Client: How does a binder grip a helical surface where small hydrophobic patches lie among lysines and arginines? My target is small ribosomal subunit protein bS20 from Spirochaetota, and my binder is a nanobody.

Target: MPNNLNAAKRQRQNVSRRLRNRTVKSSCKTAIKAFEVALKDNNKEVAEEKFKLSVKMLDSAAGKGIFHKNTVARKKSRMSAALAGINA

Starting design: QVQLVESGGGLVQPGGSLRLSCVASGFTLSGDDIFASGWFRQAPGKEREGLSLISGVGGGTTSYSDSVKGRFTISRDNAKNTVYLQMNSLKPEDTAVYYCVAIVSVPSGFEDYWGQGTQVTVSS

This is the structural model for those sequences.
């Protein structure tokens, strides 16, 4: 077997795509749900933490085309407005 | 530097069990910059196949391919910075090199980090 790191990397990435996309979508939904729970509980510190995490995850997922960037932008905007409401 | 090191492979009889371990260094498997970690394998003459991923976020959401669902269990020990694959009811067709992977968040998407692999052989 050739020890070709570039070819092996490409094969691993191809095989991982379906499993990765499913897991990434699930992880984003989990982070967003945690943010929504923190808002409902009026827990400002946790809500800020989960907002930052959700934004990071959504931006990464949009960068790989898992979500459309316009969908991510709208979601981030709504979450930001909701967070501002609790901090006021 | 990011590094993943697999262990626990070996020779086992059909119907047997093995537990693979993957220790991460240079980053935390449950960290905010980790989307998922988990396991792939490549059998002789076959394409590489994804088996299971566990998310870094929260309590660790798990996902399995249909080929191993019900027989393999992924778990993570955050204190040891280790992800495991418990493989039960092993069959000769499970013979492969098993690879650990971490899917790391970067500003423009993901970057995959791979271990060196550990051989699992299921034979009478």
């Amino acid at each position: 077997m050739p020890n070709n790191l570039n070819a092996a990397k490409r094969q691993r990435q191809n095989v991982s795509r379906r499993l990765r996309n499913r897991t990434v979508k699930s992880s984003c939904k989990t982070a967003i749900k945690a943010f929504e729970v923190a808002l409902k509980d009026n827990n400002k510190e946790v809500a800020e933490e989960k907002f930052k995490l959700s934004v990071k995850m959504l931006d990464s997922a949009a960068g790989k085309g898992i979500f459309h960037k316009n969908t991510v932008a709208r979601k981030k905007s709504r979450m930001s407005a909701a967070l501002a409401g609790i901090n006021a | 530097q990011v590094q993943l090191v697999e262990s626990g492979g070996g020779l086992v009889q059909p119907g047997g069990s093995l537990r693979l371990s993957c220790v991460a260094s240079g980053f935390t498997l449950s960290g905010d910059d980790i989307f998922a970690s988990g396991w792939f394998r490549q059998a002789p003459g076959k394409e590489r196949e994804g088996l299971s991923l566990i998310s870094g976020v929260g309590g660790g959401t798990t996902s399995y391919s249909d080929s191993v669902k019900g027989r393999f269990t992924i778990s993570r020990d955050n204190a040891k910075n280790t992800v495991y694959l418990q493989m039960n009811s092993l069959k000769p067709e499970d013979t492969a090199v098993y690879y650990c992977v971490a899917i790391v968040s970067v500003p423009s998407g993901f970057e995959d980090y791979w271990g060196q692999g550990t051989q699992v052989t299921v034979s009478s």

Consultant: It has to cover the nonpolar patches while accommodating the charges beside them. Every structure and binding effect we discuss is computed, not measured. Numbering runs sequentially along each chain, without an antibody scheme.

At the start, binder F35 in CDR1 and F110 in CDR3 both rest on target V24, while binder D112 forms a salt bridge with target R20. Each trial is compared with the reference, meaning the best design so far.

Client: Is F35L expected to increase the binder's affinity?

Consultant: No, little change is expected, so the reference stays. The phenylalanine lies against target V24, M57 and S60. Leucine keeps the first two, and its backbone hydrogen-bonds to target S27. A smaller hydrophobic side chain seems adequate in this setting.

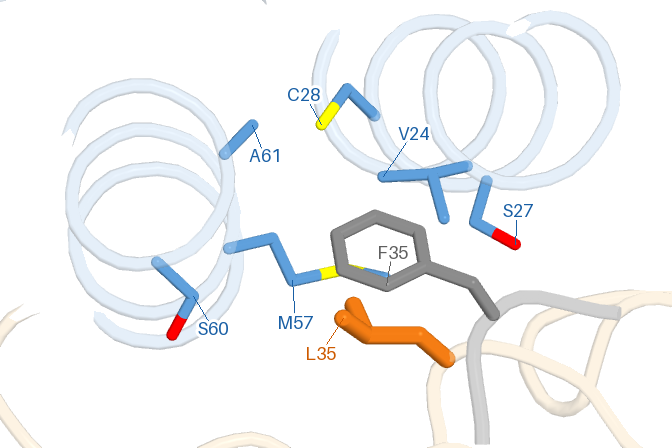
F35L, with the old side chain gray, the new one orange, and target residues including V24, S27, M57 and S60 blue. Throughout, dashed lines are the polar contacts of just the one model drawn; some don't hold up in repeat predictions, and the text doesn't count them.

Client: Hypothetically, would A36F make binding worse or better?

Consultant: Worse, by prediction. This CDR1 alanine only grazes target T23, and the variant cannot be placed reliably on the target. There may be too little room for a ring.

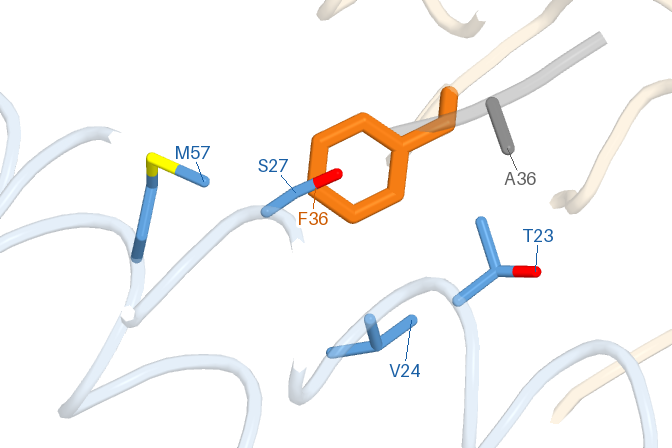
A36F beside target T23, V24, S27 and M57.

Client: Give me a verdict on A36Q: tighter, looser or the same?

Consultant: Looser, as modelled, again without a dependable binding arrangement. Polar glutamine and aromatic phenylalanine both fare worse than alanine, which suggests that size is the difficulty near target T23.

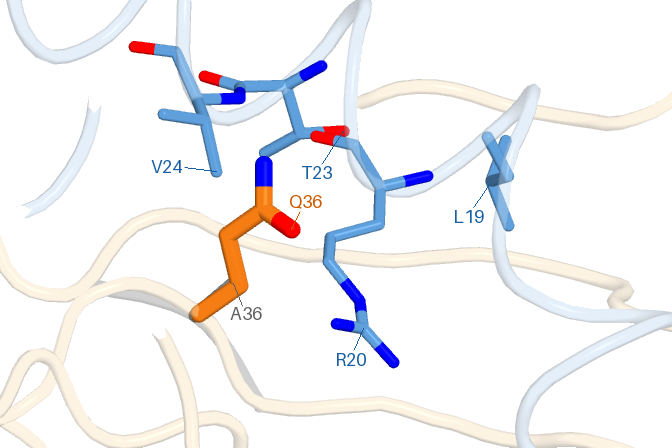
A36Q laid onto the earlier design's pose, near target L19, R20, T23 and V24.

Client: Is binding better after D32S with F35L, or not?

Consultant: It is predicted to be worse. Binder D32 normally leans on target L53, but this variant's contacts are uncertain. Since F35L alone is about neutral, suspicion falls on the serine or on the combination.

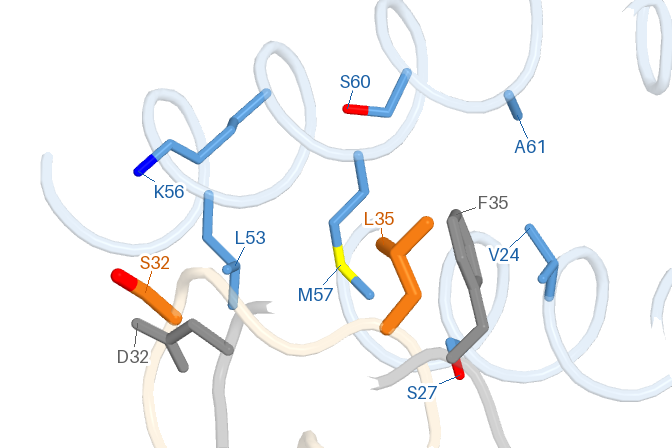
D32S and F35L with target V24, L53, K56 and M57.

Client: My colleague thinks L53I with V106N binds more poorly than the reference. Is that true?

Consultant: Yes, the prediction agrees. Binder L53 in CDR2 covers target L19 and T23, and the backbone of binder V106 hydrogen-bonds to target S60. The variant has no trustworthy pose, so I cannot tell which replacement does the harm.

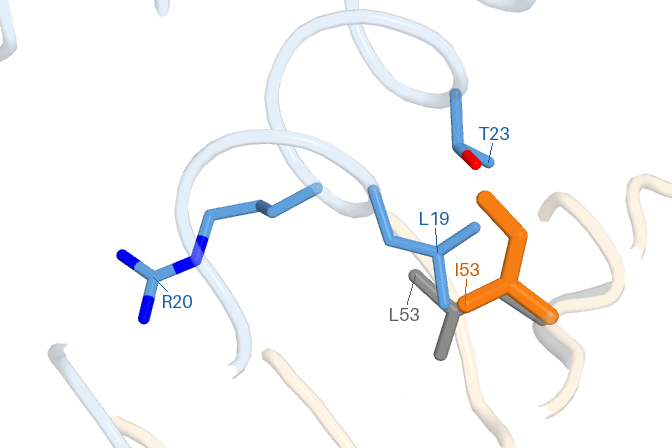
L53I laid onto the earlier design's pose, near target L19, R20 and T23.

Client: We are deciding which designs to keep. Should F110D with D112T bind worse than the reference?

Consultant: Yes, far worse by prediction, with no reliable placement. The pair removes both a ring that touches target R20, V24, K64 and I66 and the carboxylate paired with R20. Either loss could be costly.

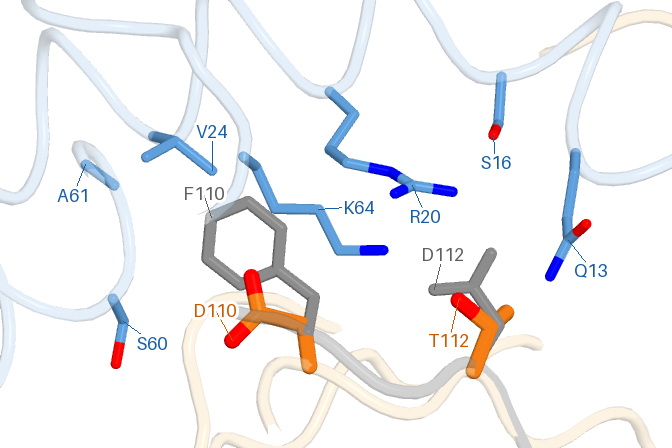
F110D and D112T laid onto the earlier design's pose, near target R20, V24 and K64.

Client: Is V57I expected to increase affinity?

Consultant: Yes, an increase is expected, and this becomes the reference. In CDR2, valine touches target L53 and M57, whereas isoleucine touches T30 and M57. Binder T61 also gains packing and a hydrogen bond with target S26. The extra carbon may help the loop settle against the helices.

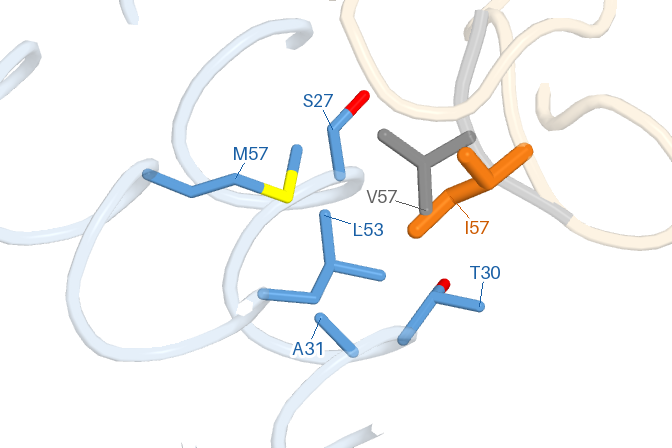
V57I among target T30, A31, L53 and M57.

Client: Would A36R with L53G make this binder worse or better?

Consultant: Much worse, as computed, and its pose is unresolved. In the reference, binder A36 meets target T23, and binder L53 meets target L19, R20 and T23. Glycine removes that leucine's packing surface, while arginine brings bulk and positive charge toward a basic helix. Both plausibly hurt.

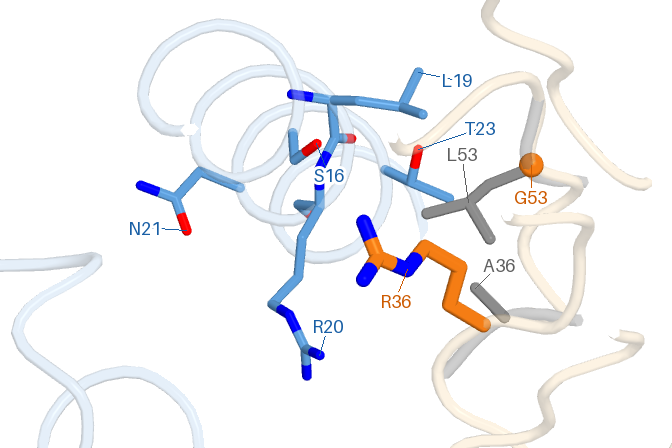
A36R and L53G laid onto the earlier design's pose, near target L19, R20 and T23.

Client: What about D32S with F35L now that I57 is in the binder: tighter, looser or the same?

Consultant: Far looser, the prediction says. Serine escapes the aspartate's like-charge encounter with target E49 but only skims target L53, K56 and M57. Leucine gives up the ring's contact with target S60. Binder D33 gains a salt bridge to target K56, apparently too little to offset the thinner packing.

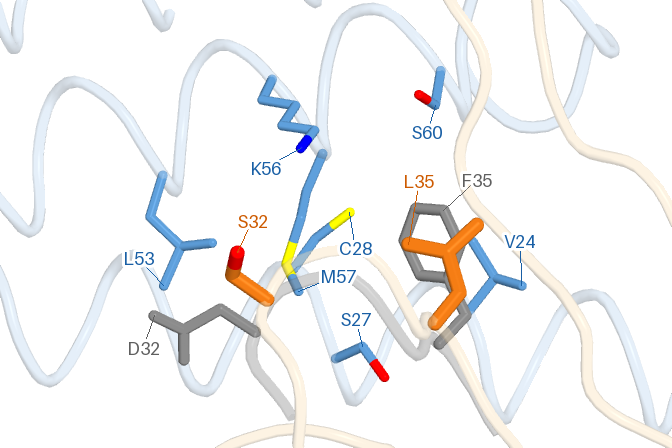
D32S and F35L beside target V24, L53, K56, M57 and S60.

Client: Is binding better after G109H with F110I?

Consultant: Better, yes, in the prediction, and both are carried forward. Glycine only brushes target S60 and K64, whereas H109 makes a backbone hydrogen bond to S60. At binder position 110, packing shifts from target R20, K64 and I66 to V24, S60 and K64. CDR3 may fit more closely around S60, although binder T61 loses its contacts with target S26. Neither replacement can take sole credit.

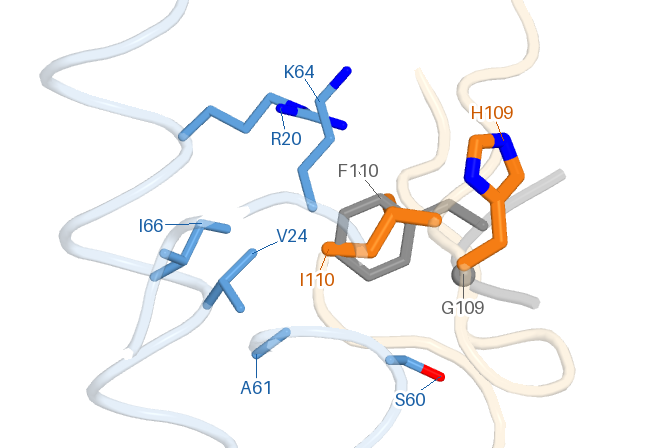
G109H and F110I with target R20, V24, S60, K64 and I66.

Client: Is my colleague justified in thinking that D32I with F35T binds more poorly?

Consultant: Yes, much more poorly, as modelled. Isoleucine still touches target L53. Threonine retains target V24 and the backbone bond to S27, but no longer reaches M57 or S60, and binder S105 loses its hydrogen bond to S60. New contacts, including binder D33 with target K56 and binder E47 with target R12, seem unable to compensate.

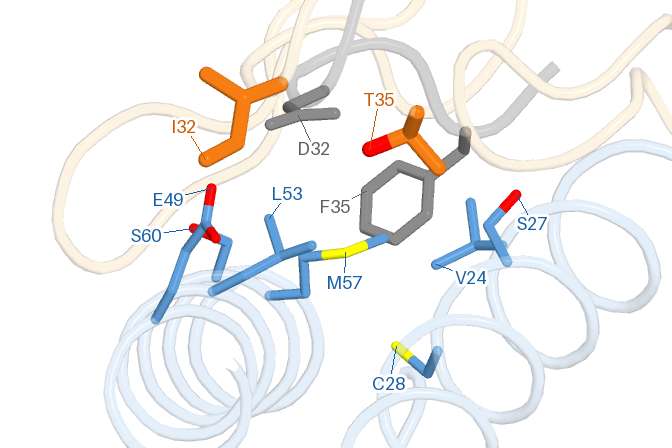
D32I and F35T near target V24, E49, L53, M57 and S60.

Client: Should L53D with D112I bind worse than the reference?

Consultant: Yes, it is expected to be far worse, and no convincing pose emerges. Aspartate puts a charge where leucine covers target L19 and T23, while isoleucine cannot form the salt bridge with target R20. Both look chemically mismatched, though their effects cannot be separated.

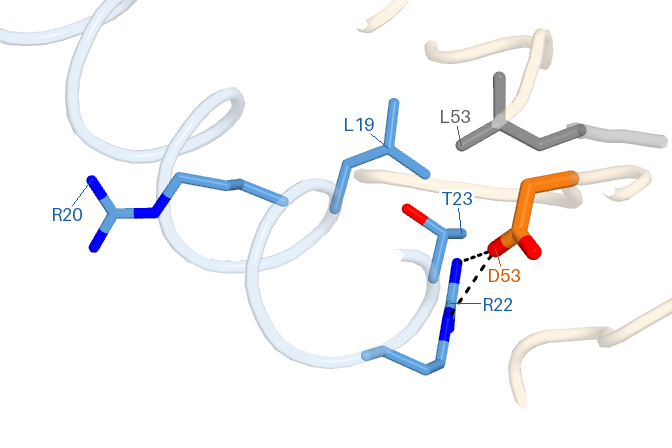
L53D beside target L19, R20, R22 and T23.

Client: Is F35L with L53I expected to raise affinity?

Consultant: No, a large decrease is expected. Binder L35 loses the contact with target S60, while binder I53 keeps target L19 and T23 and adds R20. Those modest changes do not explain so large a drop. Conservative replacements are not automatically safe together.

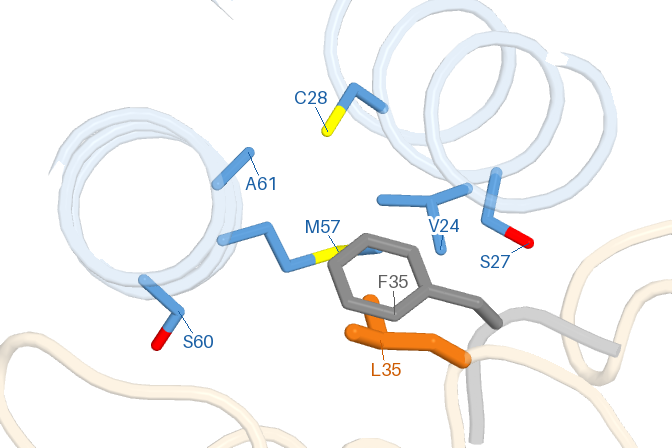
F35L against target V24, S27, M57 and S60.

Client: Hypothetically, would D32N with I57V make binding worse or better?

Consultant: Neither, by prediction, so the reference stands. Asparagine preserves packing on target L53 without placing a negative charge by target E49. Valine keeps target T30 and M57 but loses A31. A gain and a loss might cancel, or both effects might be small.

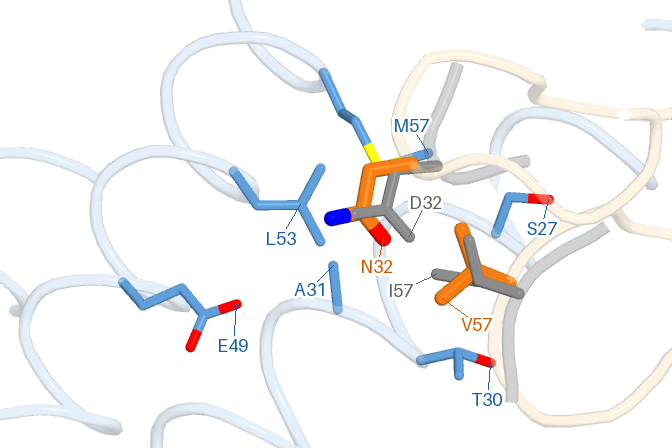
D32N and I57V with target T30, A31, E49, L53 and M57.

Client: Your verdict on F35H with S108M: tighter, looser or the same?

Consultant: Much looser, as computed. Histidine still meets target V24 and M57 and hydrogen-bonds to S27 and S60. Methionine rests on target D59, which the serine hardly reaches. The contacts offer no clear explanation, though burying a more polar ring may cost more than its hydrogen bonds repay.

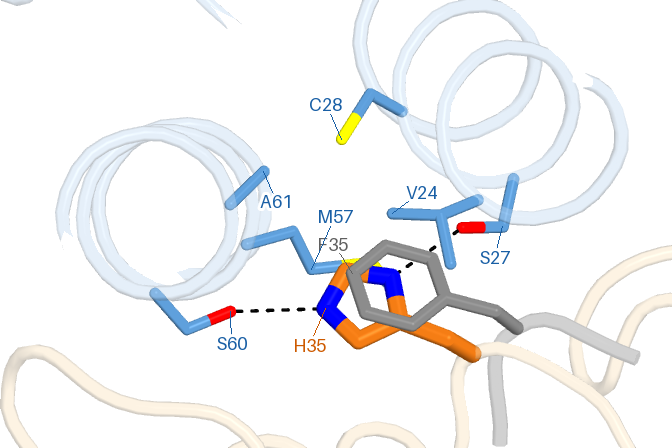
F35H among target V24, S27, M57 and S60.

Client: Is binding better after S108G with I110F, or not?

Consultant: No, it is predicted to be far worse. Binder position 108 stays at the margin of target D59, S60 and G63. Phenylalanine returns to target R20, K64 and I66, giving up isoleucine's contacts with V24 and S60. That suggests isoleucine fits better, but glycine could also loosen the loop.

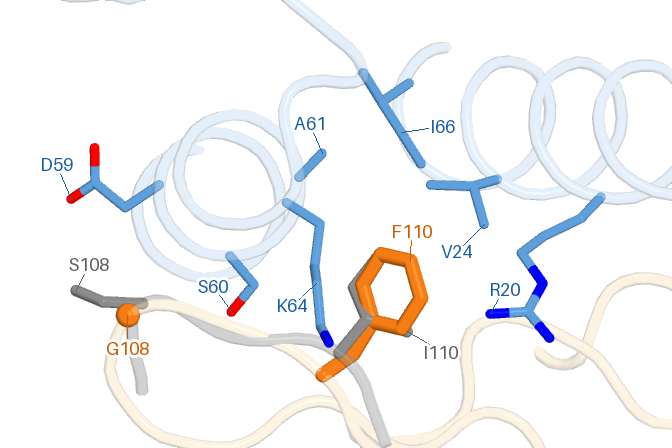
S108G and I110F near target R20, V24, S60, K64 and I66.

Client: My colleague suspects S108L with D112Q binds more poorly. What is your opinion?

Consultant: The prediction agrees, by a wide margin, and leaves the pose uncertain. Leucine adds bulk where serine makes little contact, and neutral glutamine cannot reproduce the salt bridge to target R20. Every variant replacing binder D112 fares badly, which suggests its charge matters, although each carries a second replacement.

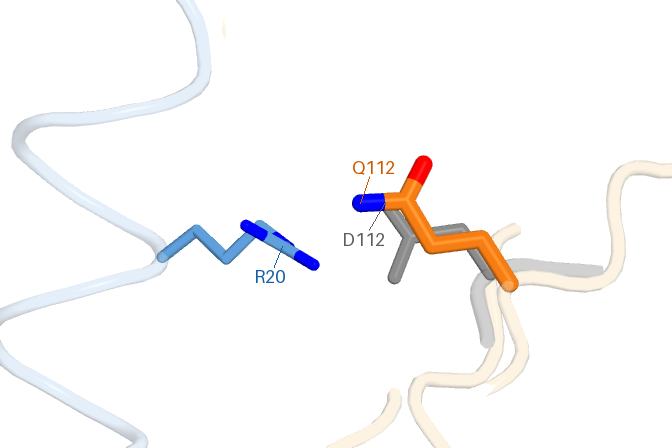
D112Q laid onto the earlier design's pose, beside target R20.

Client: Should D33G with H109S bind worse than the reference?

Consultant: No, it is predicted to bind better, and it becomes the reference. Binder position 33 exchanges a glancing contact with target K56 for one with target L53. Serine keeps the backbone hydrogen bond to target S60, so that bond does not require histidine. The contacts leave the gain unexplained; smaller residues may ease the fit of the loops.

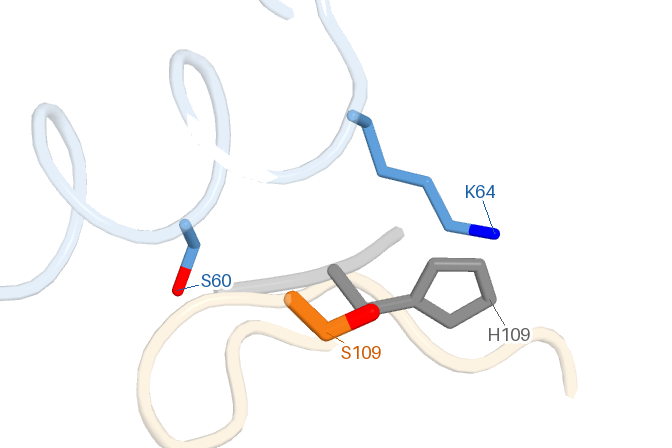
H109S beside target S60 and K64.

Client: Is S108L with I110E expected to increase affinity?

Consultant: No, a large decrease is expected. Leucine reaches target G63, but glutamate makes no lasting contact where isoleucine covers target V24, S60 and K64. Binder S105 and S109 lose their hydrogen bonds to S60, and binder D112 loses its salt bridge, although binder F35 and A36 gain some packing. A charge seems poorly suited to this nonpolar spot, even with a lysine nearby.

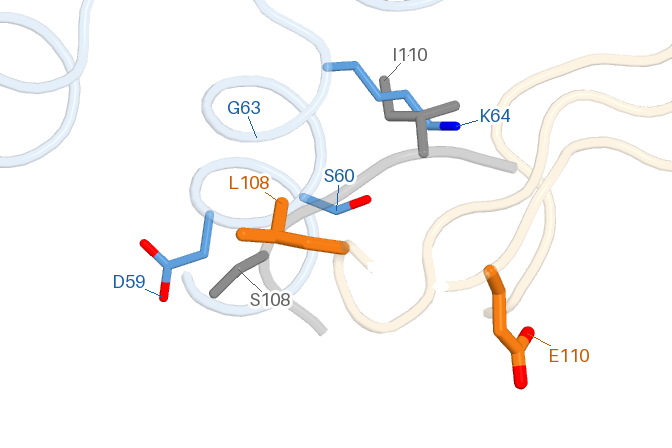
S108L and I110E, with the old binder laid onto the new pose, near target D59, S60, G63 and K64.

Client: Which design ranks highest overall?

Consultant: The one carrying D33G, V57I, G109S and F110I relative to the start. Its predicted binding is far better than the starting design's, and its interface is modelled with confidence.

Final design: QVQLVESGGGLVQPGGSLRLSCVASGFTLSGDGIFASGWFRQAPGKEREGLSLISGIGGGTTSYSDSVKGRFTISRDNAKNTVYLQMNSLKPEDTAVYYCVAIVSVPSSIEDYWGQGTQVTVSS

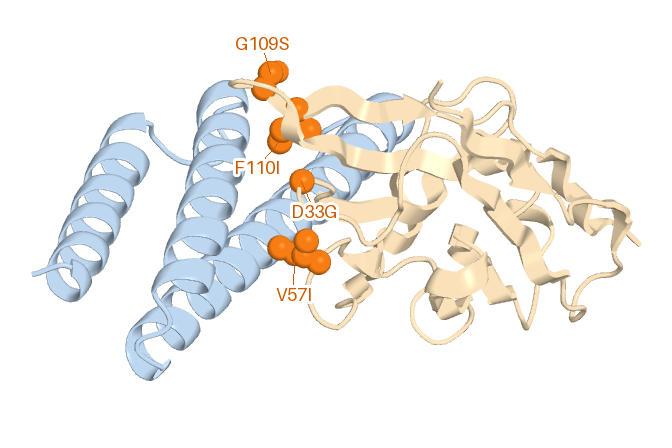
The whole final complex, with the target pale blue, the binder pale orange, and side chains that differ from the start as orange spheres.

Client: So what does this target want from a binder?

Consultant: The predictions favor a hydrophobic core, with binder F35 against target V24, S27, M57 and S60, and binder I110 against target V24, S60 and K64. Alongside them, binder L53 covers target L19 and T23, and binder I57 covers target T30, A31 and M57.

Around that core, they favor well-placed polar partners. Binder D112 pairs with target R20, and the framework's E47 pairs with target K9. Target S60 has hydrogen bonds with binder S105 and with the backbones of V106 and S109. Binder position 36 does best as alanine, and the top design has small residues at 33, 108 and 109, though their separate contributions are unknown.

The predictions argue against bulk at binder position 36, polar replacements at 35, charge at 53 or 110, and losing the carboxylate at 112. Much of that evidence comes from paired replacements, but added salt bridges or hydrogen bonds do not appear to make up for a weakened hydrophobic core.